# Antibody edits at the interface with a DUF2849 domain-containing protein

The target was a DUF2849 domain-containing protein from Nannocystaceae.

Target sequence: MSLWMITGSSTDDGAPIYLQADGCWSRRVVDGEVLDDHERRDERLALARSGERQVCDPYPIEVLRGAGGEPRPRSLKQRIRAQGPTVPLVADRPRPGSRLEGPAARSA

Starting antibody Fv: VH: EVQLVQSGAEVKKPGESLKISCKGSGYTFTSSMIGWVRQMPGKGLEWMGFIFPSSGFTNYAPSFQGQVTISADKSISTAYLQWSSLKASDTAMYYCARKNKEAIDQSLASWGQGTLVTVSS VL: DIQMTQSPSSLSASVGDRVTITCRASQSVNNYLAWYQQKPGKAPKLLIYAASSLQSGVPSRFSGSGSGTDFTLTISSLQPEDFATYYCQQAYYAPGTFGQGTKVEIK

Computed backbone of the complex, before any changes:
């Protein structure tokens, strides 16, 4: 069964953001709402495209569940996008508060 | 075959209420958004709003917010468009339409035949 | 709201002519642009979605192109059944927004 999540770019700084179940956005893909029904996916997308302008160009991406149940983007492009410039390419962990402590992000 | 069958033409006076219907068949009614589109005589198409019948989530174009109510009864596969107090300017053809399932957008693939509403002063 | 402007408002053409209709959005709608055909007394019919995707059952003489703000519907060789009014719709933002229409008449 295909699983989905709504993503887009923050209107503030262009960073990747992910729609949460409560209608708020998170910079962490692990916080995004996992959608297992294409009608729910379409509804969440319509909400993202109809309301507040917190997001630019919202669109659905396919996700998988990891061994620990965490959502992960199916495509490599979306996995790299979710990691951001301040986290390692092969690790998907939350950023500490507002401080940057991690190594330089890898692209590609 | 997907079909949307709308209720028949209405002739009303200003101030009267009205509820027109759009019954879906040939598909799972709760599987798709239903949109409502107005066409005033001799004019173009105007998006009014939509409903996702499964959840009841609705959205209205700004000029229709507070002017109409969009609803659905999923037990009888029917969407509704409703006015509490009609005006002469509500005279128009009203279409319901089902979201294009091949797209991740608001395009409308299956259309009802339309309901002509005439409000005469 | 997103303003959708169609050009021309009307045109006259002969069977066999190439017809081009344009649609401009007041801001980018990516590629989420649909085209509809409407004949008198009938509901609109979806022709093109996502700027260039042909709806099932629509003749291949219809094509769409464009992205962002500028879009084009082309009928490569006009047929008698193609005399109608054509509407574009931005289908990205809720609420969707239609252009004012382009009437295609026989010359």
């Amino acid at each position: 069964m295909s699983l989905w999540m709504i993503t887009g770019s923050s209107t503030d700084d262009g960073a990747p953001i992910y729609l949460q179940a409560d209608g708020c956005w998170s910079r962490r893909v692990v916080d995004g709402e996992v959608l297992d029904d294409h009608e729910r996916r379409d509804e969440r997308l319509a909400l993202a495209r109809s309301g507040e302008r917190q997001v630019c160009d919202p669109y659905p991406i396919e996700v998988l569940r990891g061994a620990g149940g965490e959502p992960r983007p199916r495509s490599l492009k979306q996995r790299i996008r979710a990691q951001g410039p301040t986290v390692p390419l092969v690790a998907d962990r939350p950023r500490p508060g507002s401080r940057l402590e991690g190594p330089a992000a890898r692209s590609a | 075959e997907v079909q949307l069958v709308q209720s028949g033409a209405e002739v009303k006076k200003p101030g009267e209420s009205l509820k027109i219907s759009c019954k879906g068949s040939g598909y799972t009614f709760t599987s798709s958004m239903i949109g409502w589109v107005r066409q005033m005589p001799g004019k173009g198409l105007e998006w009014m709003g939509f409903i996702f019948p499964s959840s009841g989530f609705t959205n209205y174009a700004p000029s229709f917010q507070g002017q109409v109510t969009i609803s659905a009864d999923k037990s009888i596969s029917t969407a509704y468009l409703q006015w509490s107090s009609l005006k002469a300017s509500d005279t128009a053809m009203y279409y319901c339409a089902r979201k294009n399932k091949e797209a991740i957008d608001q395009s409308l693939a299956s259309w009802g035949q339309g309901t002509l509403v005439t409000v005469s002063s | 709201d997103i303003q959708m402007t169609q050009s021309p408002s009307s045109l006259s053409a002969s069977v066999g002519d190439r017809v081009t209709i344009t649609c401009r959005a007041s801001q980018s709608v990516n590629n989420y642009l649909a085209w509809y055909q409407q004949k008198p007394g009938k509901a609109p019919k979806l022709l093109i979605y996502a700027a260039s995707s042909l709806q099932s059952g629509v003749p291949s003489r219809f094509s769409g192109s464009g992205s962002g703000t500028d879009f084009t519907l082309t009928i490569s060789s006009l047929q008698p059944e193609d005399f109608a009014t054509y509407y574009c719709q931005q289908a990205y933002y809720a609420p969707g927004t239609f252009g004012q229409g382009t009437k295609v008449e026989i010359k």

All structures and binding outcomes described here were predicted by computation, and none was measured.

## Contacts around target Arg49

The first mutant, H:Ser32His + L:Ala94Tyr, was inferior by the score to the parent, meaning the best design so far. (H: and L: mark the heavy and light chains, each numbered sequentially; unprefixed residues are the target's.) In CDR-L3, L:Ala94 had packed against Ser50 and formed a backbone-to-backbone hydrogen bond with Arg49. Tyrosine lay against Ala46 and Arg49 without that bond, a possible cost of its bulk. H:His32, like the serine, only grazed Glu39.

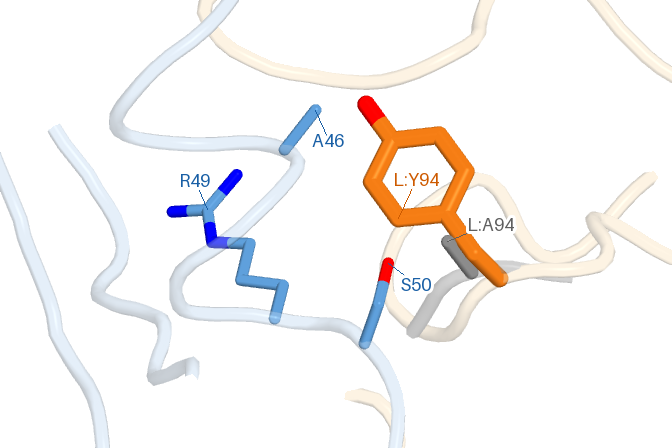
L:Ala94Tyr beside target Ala46, Arg49 and Ser50, with the old side chain gray, the new one orange and target residues blue. Each close-up shows one of several predicted models, with close polar atoms joined by dashes; the discussion ignores those that don't recur across predictions.

L:Asn30Ser + L:Tyr93Ile scored about level with the parent and was not kept. The shorter serine lost the asparagine's hydrogen bond to Asp57, and L:Ala94 stopped packing against Ser50. Isoleucine only brushed Arg49 and Arg53, much as tyrosine had brushed Arg49.

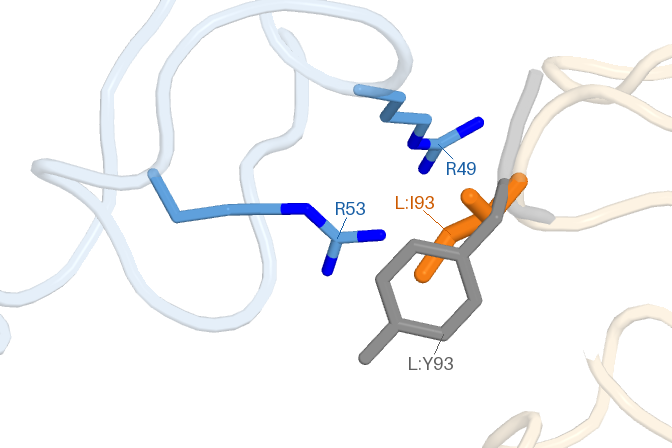
L:Tyr93Ile with target Arg49 and Arg53.

H:Thr30Lys + H:Ile104Phe was superior by the score and became the parent. In CDR-H3, H:Ile104 had packed against Pro60; phenylalanine also reached Trp4, Arg41 and Ala105, while keeping the backbone hydrogen bond to Arg49. A flat aromatic ring suits tryptophan, proline and arginine neighbours, making this the likelier source of the gain, although neither edit was tested alone. Position H:30 remained marginal to Glu39, and the H:Ser54 backbone gained a hydrogen bond to that glutamate.

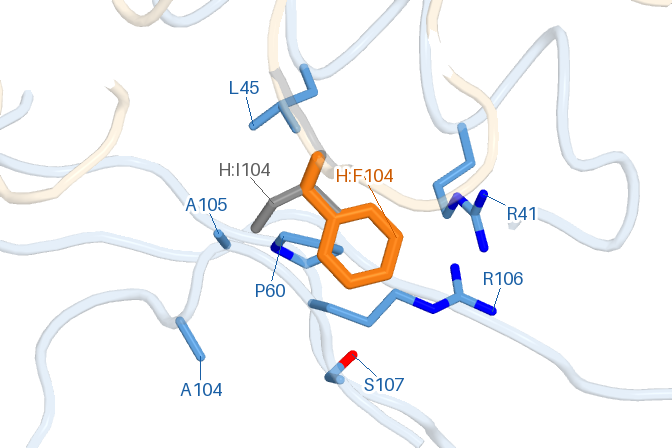
H:Ile104Phe near target Arg41, Leu45, Pro60 and Ala105, with the old binder laid onto the new pose.

## CDR-H2 and the target helix

H:Phe57Gly + H:Phe104Leu gave an inferior score. H:Phe57 had covered Glu43 and Leu47, whereas glycine scarcely met Glu43. H:Leu104 retained Pro60 and the backbone bond but lost Trp4, Arg41 and Ala105. Both edits removed nonpolar packing, so either could have been responsible.

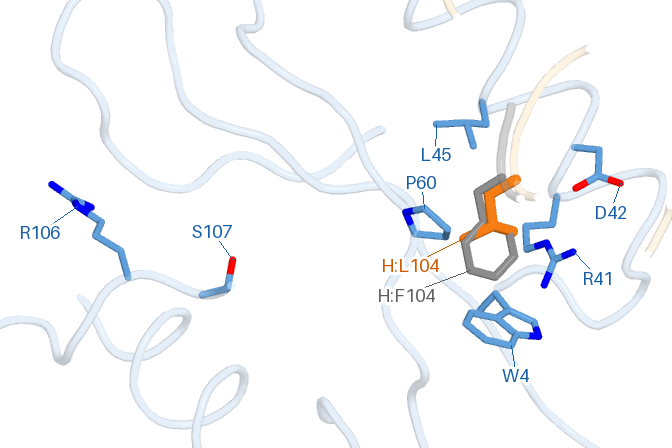
H:Phe104Leu among target Trp4, Arg41, Leu45 and Pro60.

With H:Phe52Asp + H:Ser54Asn, the mutant was far inferior by the score. In the parent, H:Phe52 rested on Glu39, Asp42, Glu43 and Ala46, and H:Ser54 bonded to Glu39. The mutant could not be placed reliably, leaving its contacts unknown. Replacing a broad ring with a negative charge beside these acidic residues was a plausible cause.

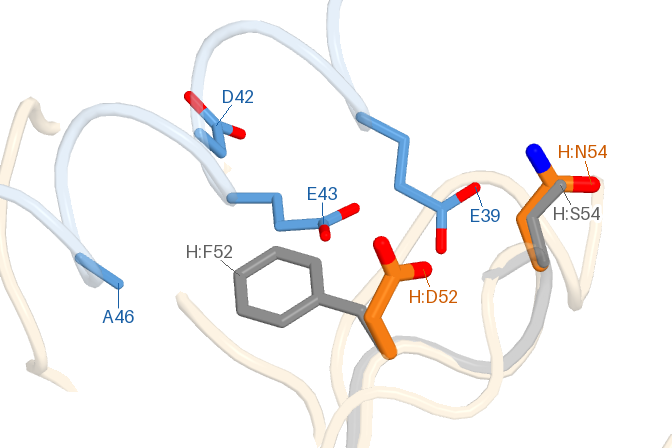
H:Phe52Asp + H:Ser54Asn at target Glu39, Asp42, Glu43 and Ala46, with the mutant laid onto the parent's pose.

## CDR-L3 and target Glu52

The single edit L:Tyr93Lys proved far superior by the score and was carried forward. Where tyrosine had made only glancing contact with Arg49, lysine packed against it and formed a salt bridge with Glu52. The pose shifted, and L:Tyr92 also gained a hydrogen bond to Glu52. Lysine's long, flexible chain probably suited the site because it could run alongside the arginine and bring a positive charge to the glutamate.

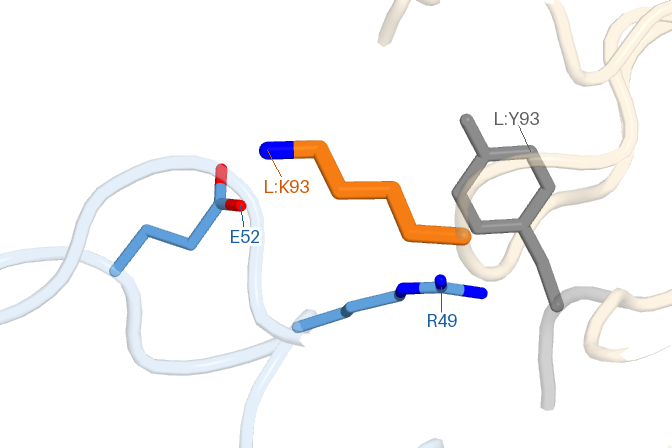
L:Tyr93Lys with target Arg49 and Glu52.

## The acidic face and the edges of the site

H:Phe52Met + L:Ala50Gly came out inferior to the new parent. Methionine kept the contacts with Glu39, Asp42 and Glu43 but missed Ala46, suggesting that a narrow chain covered the helix less fully than a ring. As the pose moved, the hydrogen bond to Glu39 passed from H:Ser54 to the H:Ser55 backbone. Position L:50 had no stable contact in either form.

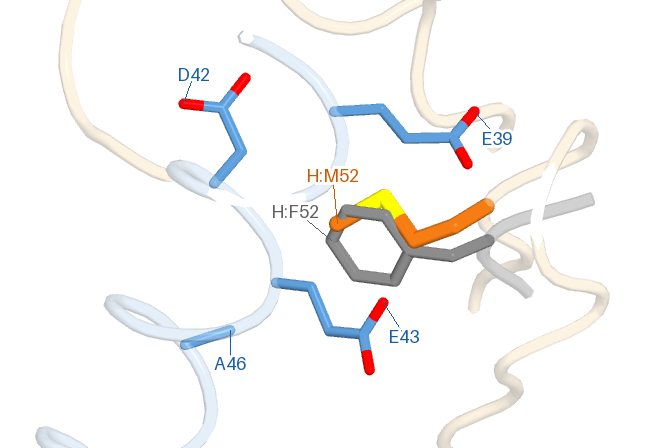
H:Phe52Met against target Glu39, Asp42, Glu43 and Ala46.

The score was essentially unchanged by H:Phe57Leu + H:Ala109Gly, and the parent stood. Despite a shift in pose, leucine packed against Glu43 and Leu47 as phenylalanine had, so an aliphatic side chain appeared sufficient here. Neither residue at H:109 engaged the target consistently.

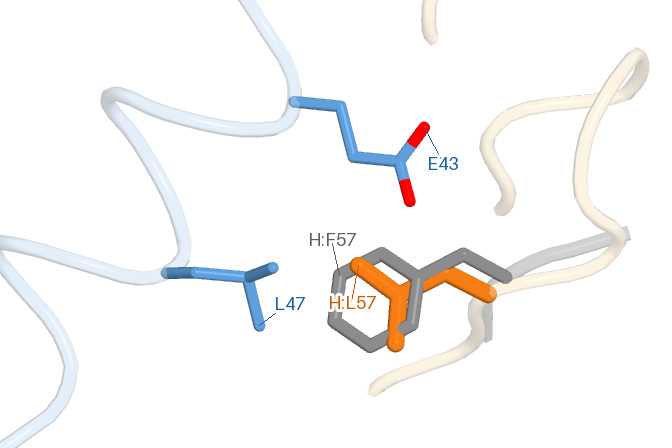
H:Phe57Leu with target Glu43 and Leu47.

H:Ser32Asn + L:Asn30Tyr was comparable to the parent by the score and was set aside. In CDR-L1, L:Asn30 had by then only slight contact with Asp57, and the larger tyrosine packed against it. In the shifted pose, L:Tyr32 hydrogen-bonded to Asp57 and L:Tyr92 met Pro58, while position H:32 still only skimmed Glu39. These added contacts brought no net predicted benefit.

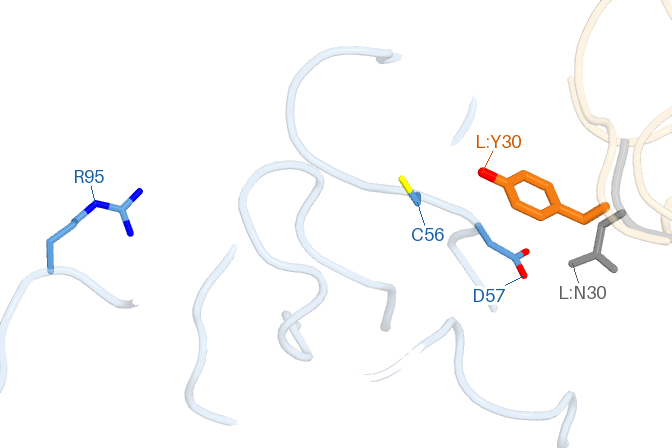
L:Asn30Tyr near target Cys56, Asp57 and Arg95.

An inferior score followed H:Glu102Gly + L:Asn31Pro. Neither position held a lasting target contact before or after, so direct contacts did not explain the result. Glycine loosens a backbone and proline restricts it; either might have altered a loop, and the pose did move.

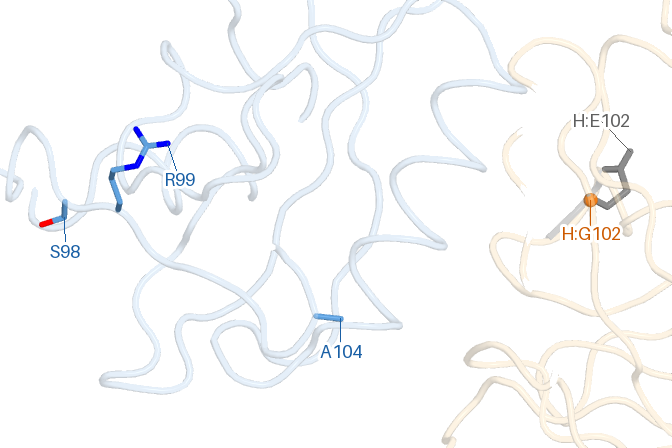
H:Glu102Gly with target Ser98, Arg99 and Ala104.

## The Trp4 patch and the other packing sites

H:Phe104Lys, made alone, was far inferior by the score. Lysine still packed against Trp4 and Pro60 and kept the backbone bond to Arg49, but packing against Arg41 gave way to a close approach of two positive charges. H:Phe52 also lost contact with Glu39. Repulsion and the missing ring probably both contributed: the residue that had suited the neighbourhood of Glu52 was poorly matched to that of Arg41.

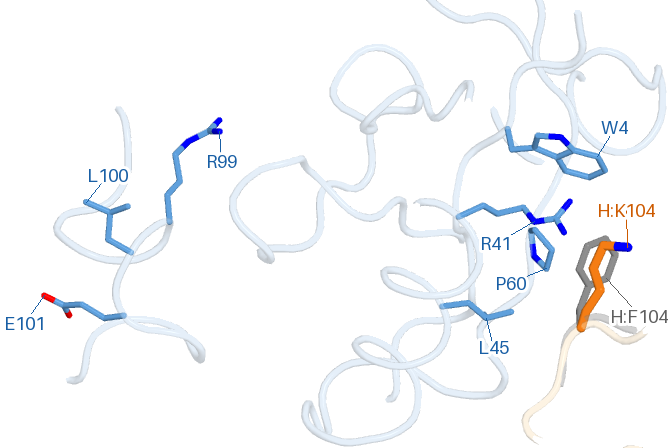
H:Phe104Lys among target Trp4, Arg41, Leu45 and Pro60.

For H:Phe52Leu + L:Asn31Asp, the score was far inferior to the parent's. Leucine held Glu39 and Glu43 but lost Asp42 and Ala46; the pose shifted, and H:Ser55 lost its hydrogen bond to Glu43. Reduced coverage of the helix fitted the methionine result. Position L:31 remained without a stable contact, though an effect of its new charge could not be excluded.

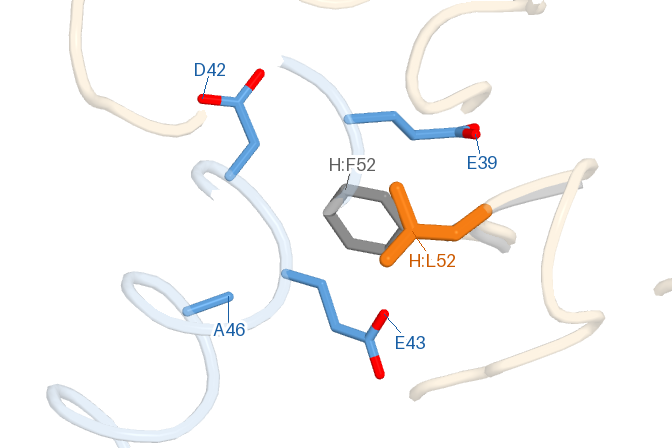
H:Phe52Leu against target Glu39, Asp42, Glu43 and Ala46.

The mutant H:Ser32Tyr + L:Lys93Phe was markedly inferior by the score. Phenylalanine could not form the salt bridge to Glu52 and made only faint contact with Arg49. The pose changed and L:Tyr92 lost its bond to Glu52, largely undoing what the lysine had brought. That reversal was the likely cause, although H:Tyr32 also lost the serine's slight contact with Glu39.

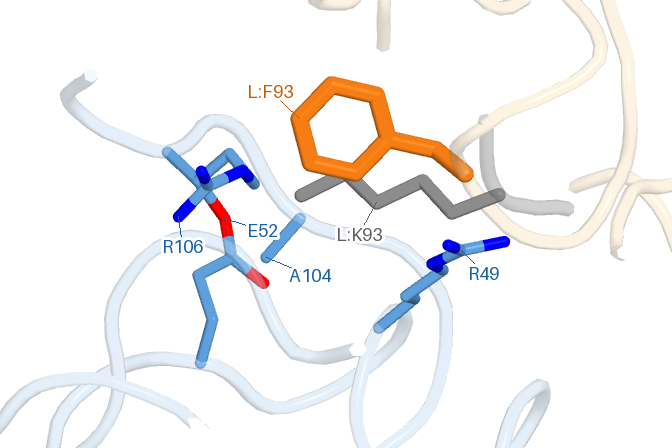
L:Lys93Phe near target Arg49 and Glu52, with the old binder laid onto the new pose.

## The surface around target Leu47

On its own, H:Phe57Leu was about equal to the parent by the score and was not adopted. The pose shifted, but leucine again covered Glu43 and Leu47, supporting the inference that this position did not need an aromatic ring.

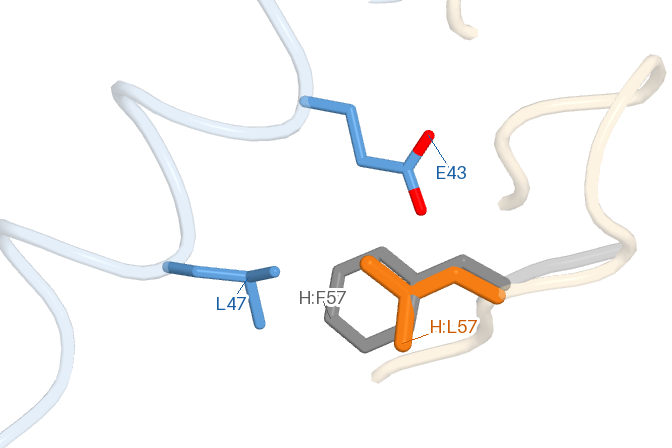
H:Phe57Leu between target Glu43 and Leu47.

H:Phe57Leu + H:Gln106Leu earned a superior score, and both edits entered the parent. H:Leu57 preserved the packing against Glu43 and Leu47. Since that edit had been neutral alone, the gain pointed to H:Gln106Leu, by itself or in combination. The contacts did not show why: glutamine had grazed Ala46, and leucine made no persistent target contact.

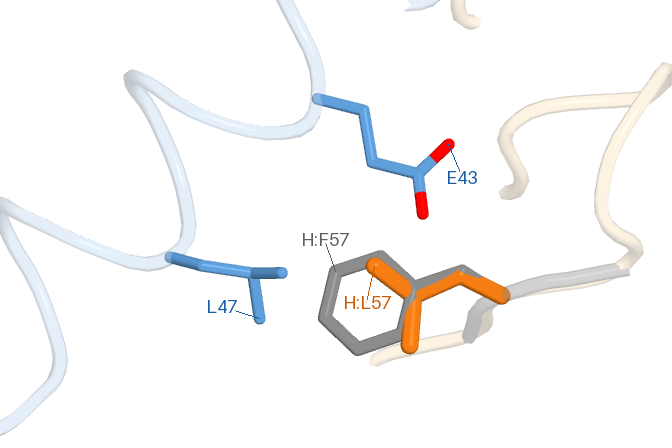
H:Phe57Leu beside target Glu43 and Leu47.

## Charged residues and hydrogen bonds across the interface

H:Lys99Gly + H:Phe104Val was far inferior by the score. H:Lys99 had packed against Asp42 and formed a salt bridge with it, and glycine lost both interactions. The small valine met Leu45 and Pro60 and kept the backbone bond to Arg49, but did not reach Trp4 or Arg41. The cost could not be divided between these two CDR-H3 edits.

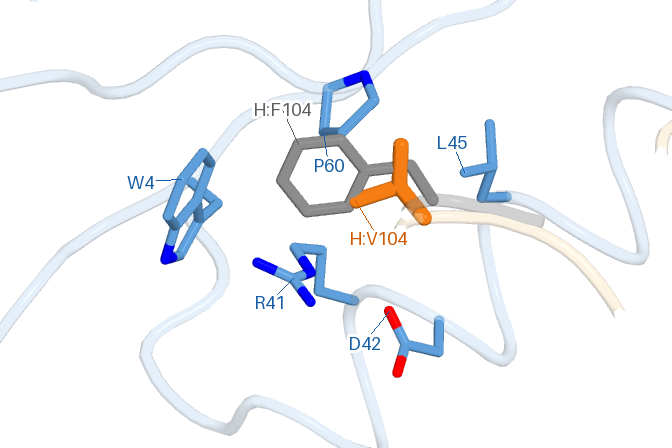
H:Phe104Val among target Trp4, Arg41, Asp42, Leu45 and Pro60.

By the score, H:Ser31Asp + H:Phe104Arg was also greatly inferior. H:Ser31 had lightly touched Glu39, whereas aspartate lay close to the negative Asp37. H:Arg104 retained Trp4, Pro60 and the backbone bond, but set its positive charge near Arg41, as lysine had. Each edit thus introduced a probable repulsion, and H:Ser54 lost its hydrogen bond to Glu39 as well.

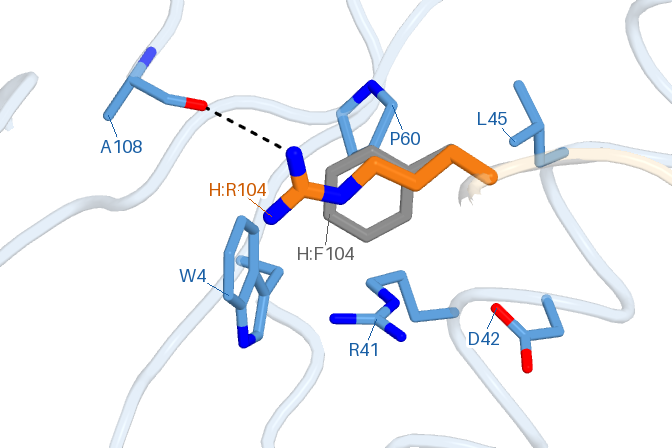
H:Phe104Arg among target Trp4, Arg41, Asp42, Leu45 and Pro60.

H:Pro53His + L:Tyr32Trp scored as inferior to the parent. L:Tyr32 had both packed against Arg49 and hydrogen-bonded to it; tryptophan, lacking the hydroxyl, kept only the packing. H:His53 gained a backbone hydrogen bond to Glu39, which proline had merely brushed, and the pose shifted. The lost bond to Arg49 or a change in CDR-H2 shape on removing proline may have outweighed that addition.

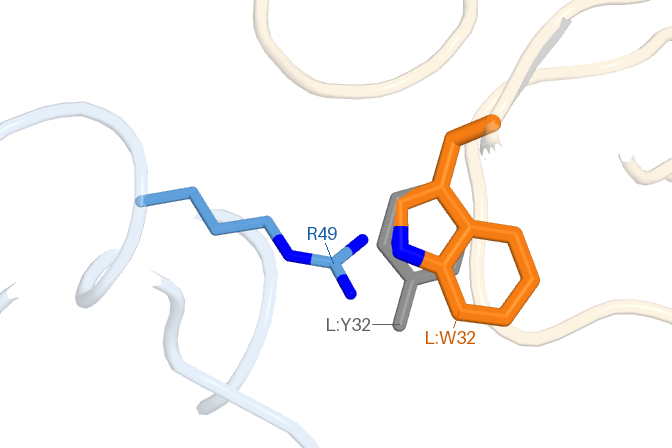
L:Tyr32Trp at target Arg49, with the old binder laid onto the new pose.

## What the target wants from a binder

The best design carried H:Thr30Lys + H:Phe57Leu + H:Ile104Phe + H:Gln106Leu + L:Tyr93Lys. It was far superior to the starting antibody by the score, and its interface was predicted with confidence.

Final sequence: VH: EVQLVQSGAEVKKPGESLKISCKGSGYTFKSSMIGWVRQMPGKGLEWMGFIFPSSGLTNYAPSFQGQVTISADKSISTAYLQWSSLKASDTAMYYCARKNKEAFDLSLASWGQGTLVTVSS VL: DIQMTQSPSSLSASVGDRVTITCRASQSVNNYLAWYQQKPGKAPKLLIYAASSLQSGVPSRFSGSGSGTDFTLTISSLQPEDFATYYCQQAYKAPGTFGQGTKVEIK

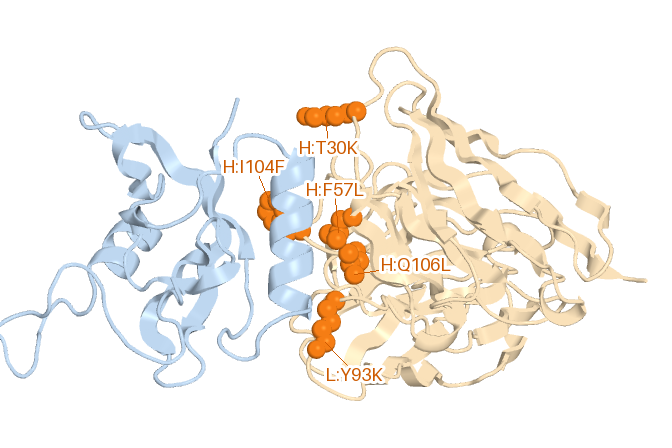
The whole final complex, with the target pale blue, the binder pale orange and the side chains that differ from the start as orange spheres.

The predictions favored phenylalanine at two sites: H:104, against Trp4, Arg41 and Pro60, and H:52, across Glu39, Asp42, Glu43 and Ala46. Every mutant that replaced either ring was inferior, although most carried a second edit. At H:57, either leucine or phenylalanine served to cover Glu43 and Leu47. The acidic face was also held by the H:Lys99 salt bridge to Asp42 and by hydrogen bonds from H:Ser54 to Glu39 and H:Ser55 to Glu43.

Arg49 was the other centre of the modelled interface, with hydrogen bonds to L:Tyr32 and the H:104 backbone, and packing from L:Tyr32, L:Tyr92 and L:Lys93. Lysine at L:93 gave the clearest single-edit gain, though its salt bridge to Glu52 was not among the final model's contacts. L:Asn30 bonded to Asp57 but appeared replaceable, and the retained H:Lys30 and H:Leu106 had no clear contact role.

The predictions argued most directly against a positive charge at H:104, beside Arg41. On the evidence of paired edits, they also disfavored acidic residues at H:31 and H:52, glycine at H:57 and H:99, a bulky ring at L:94, and loss of the L:Tyr32 hydroxyl.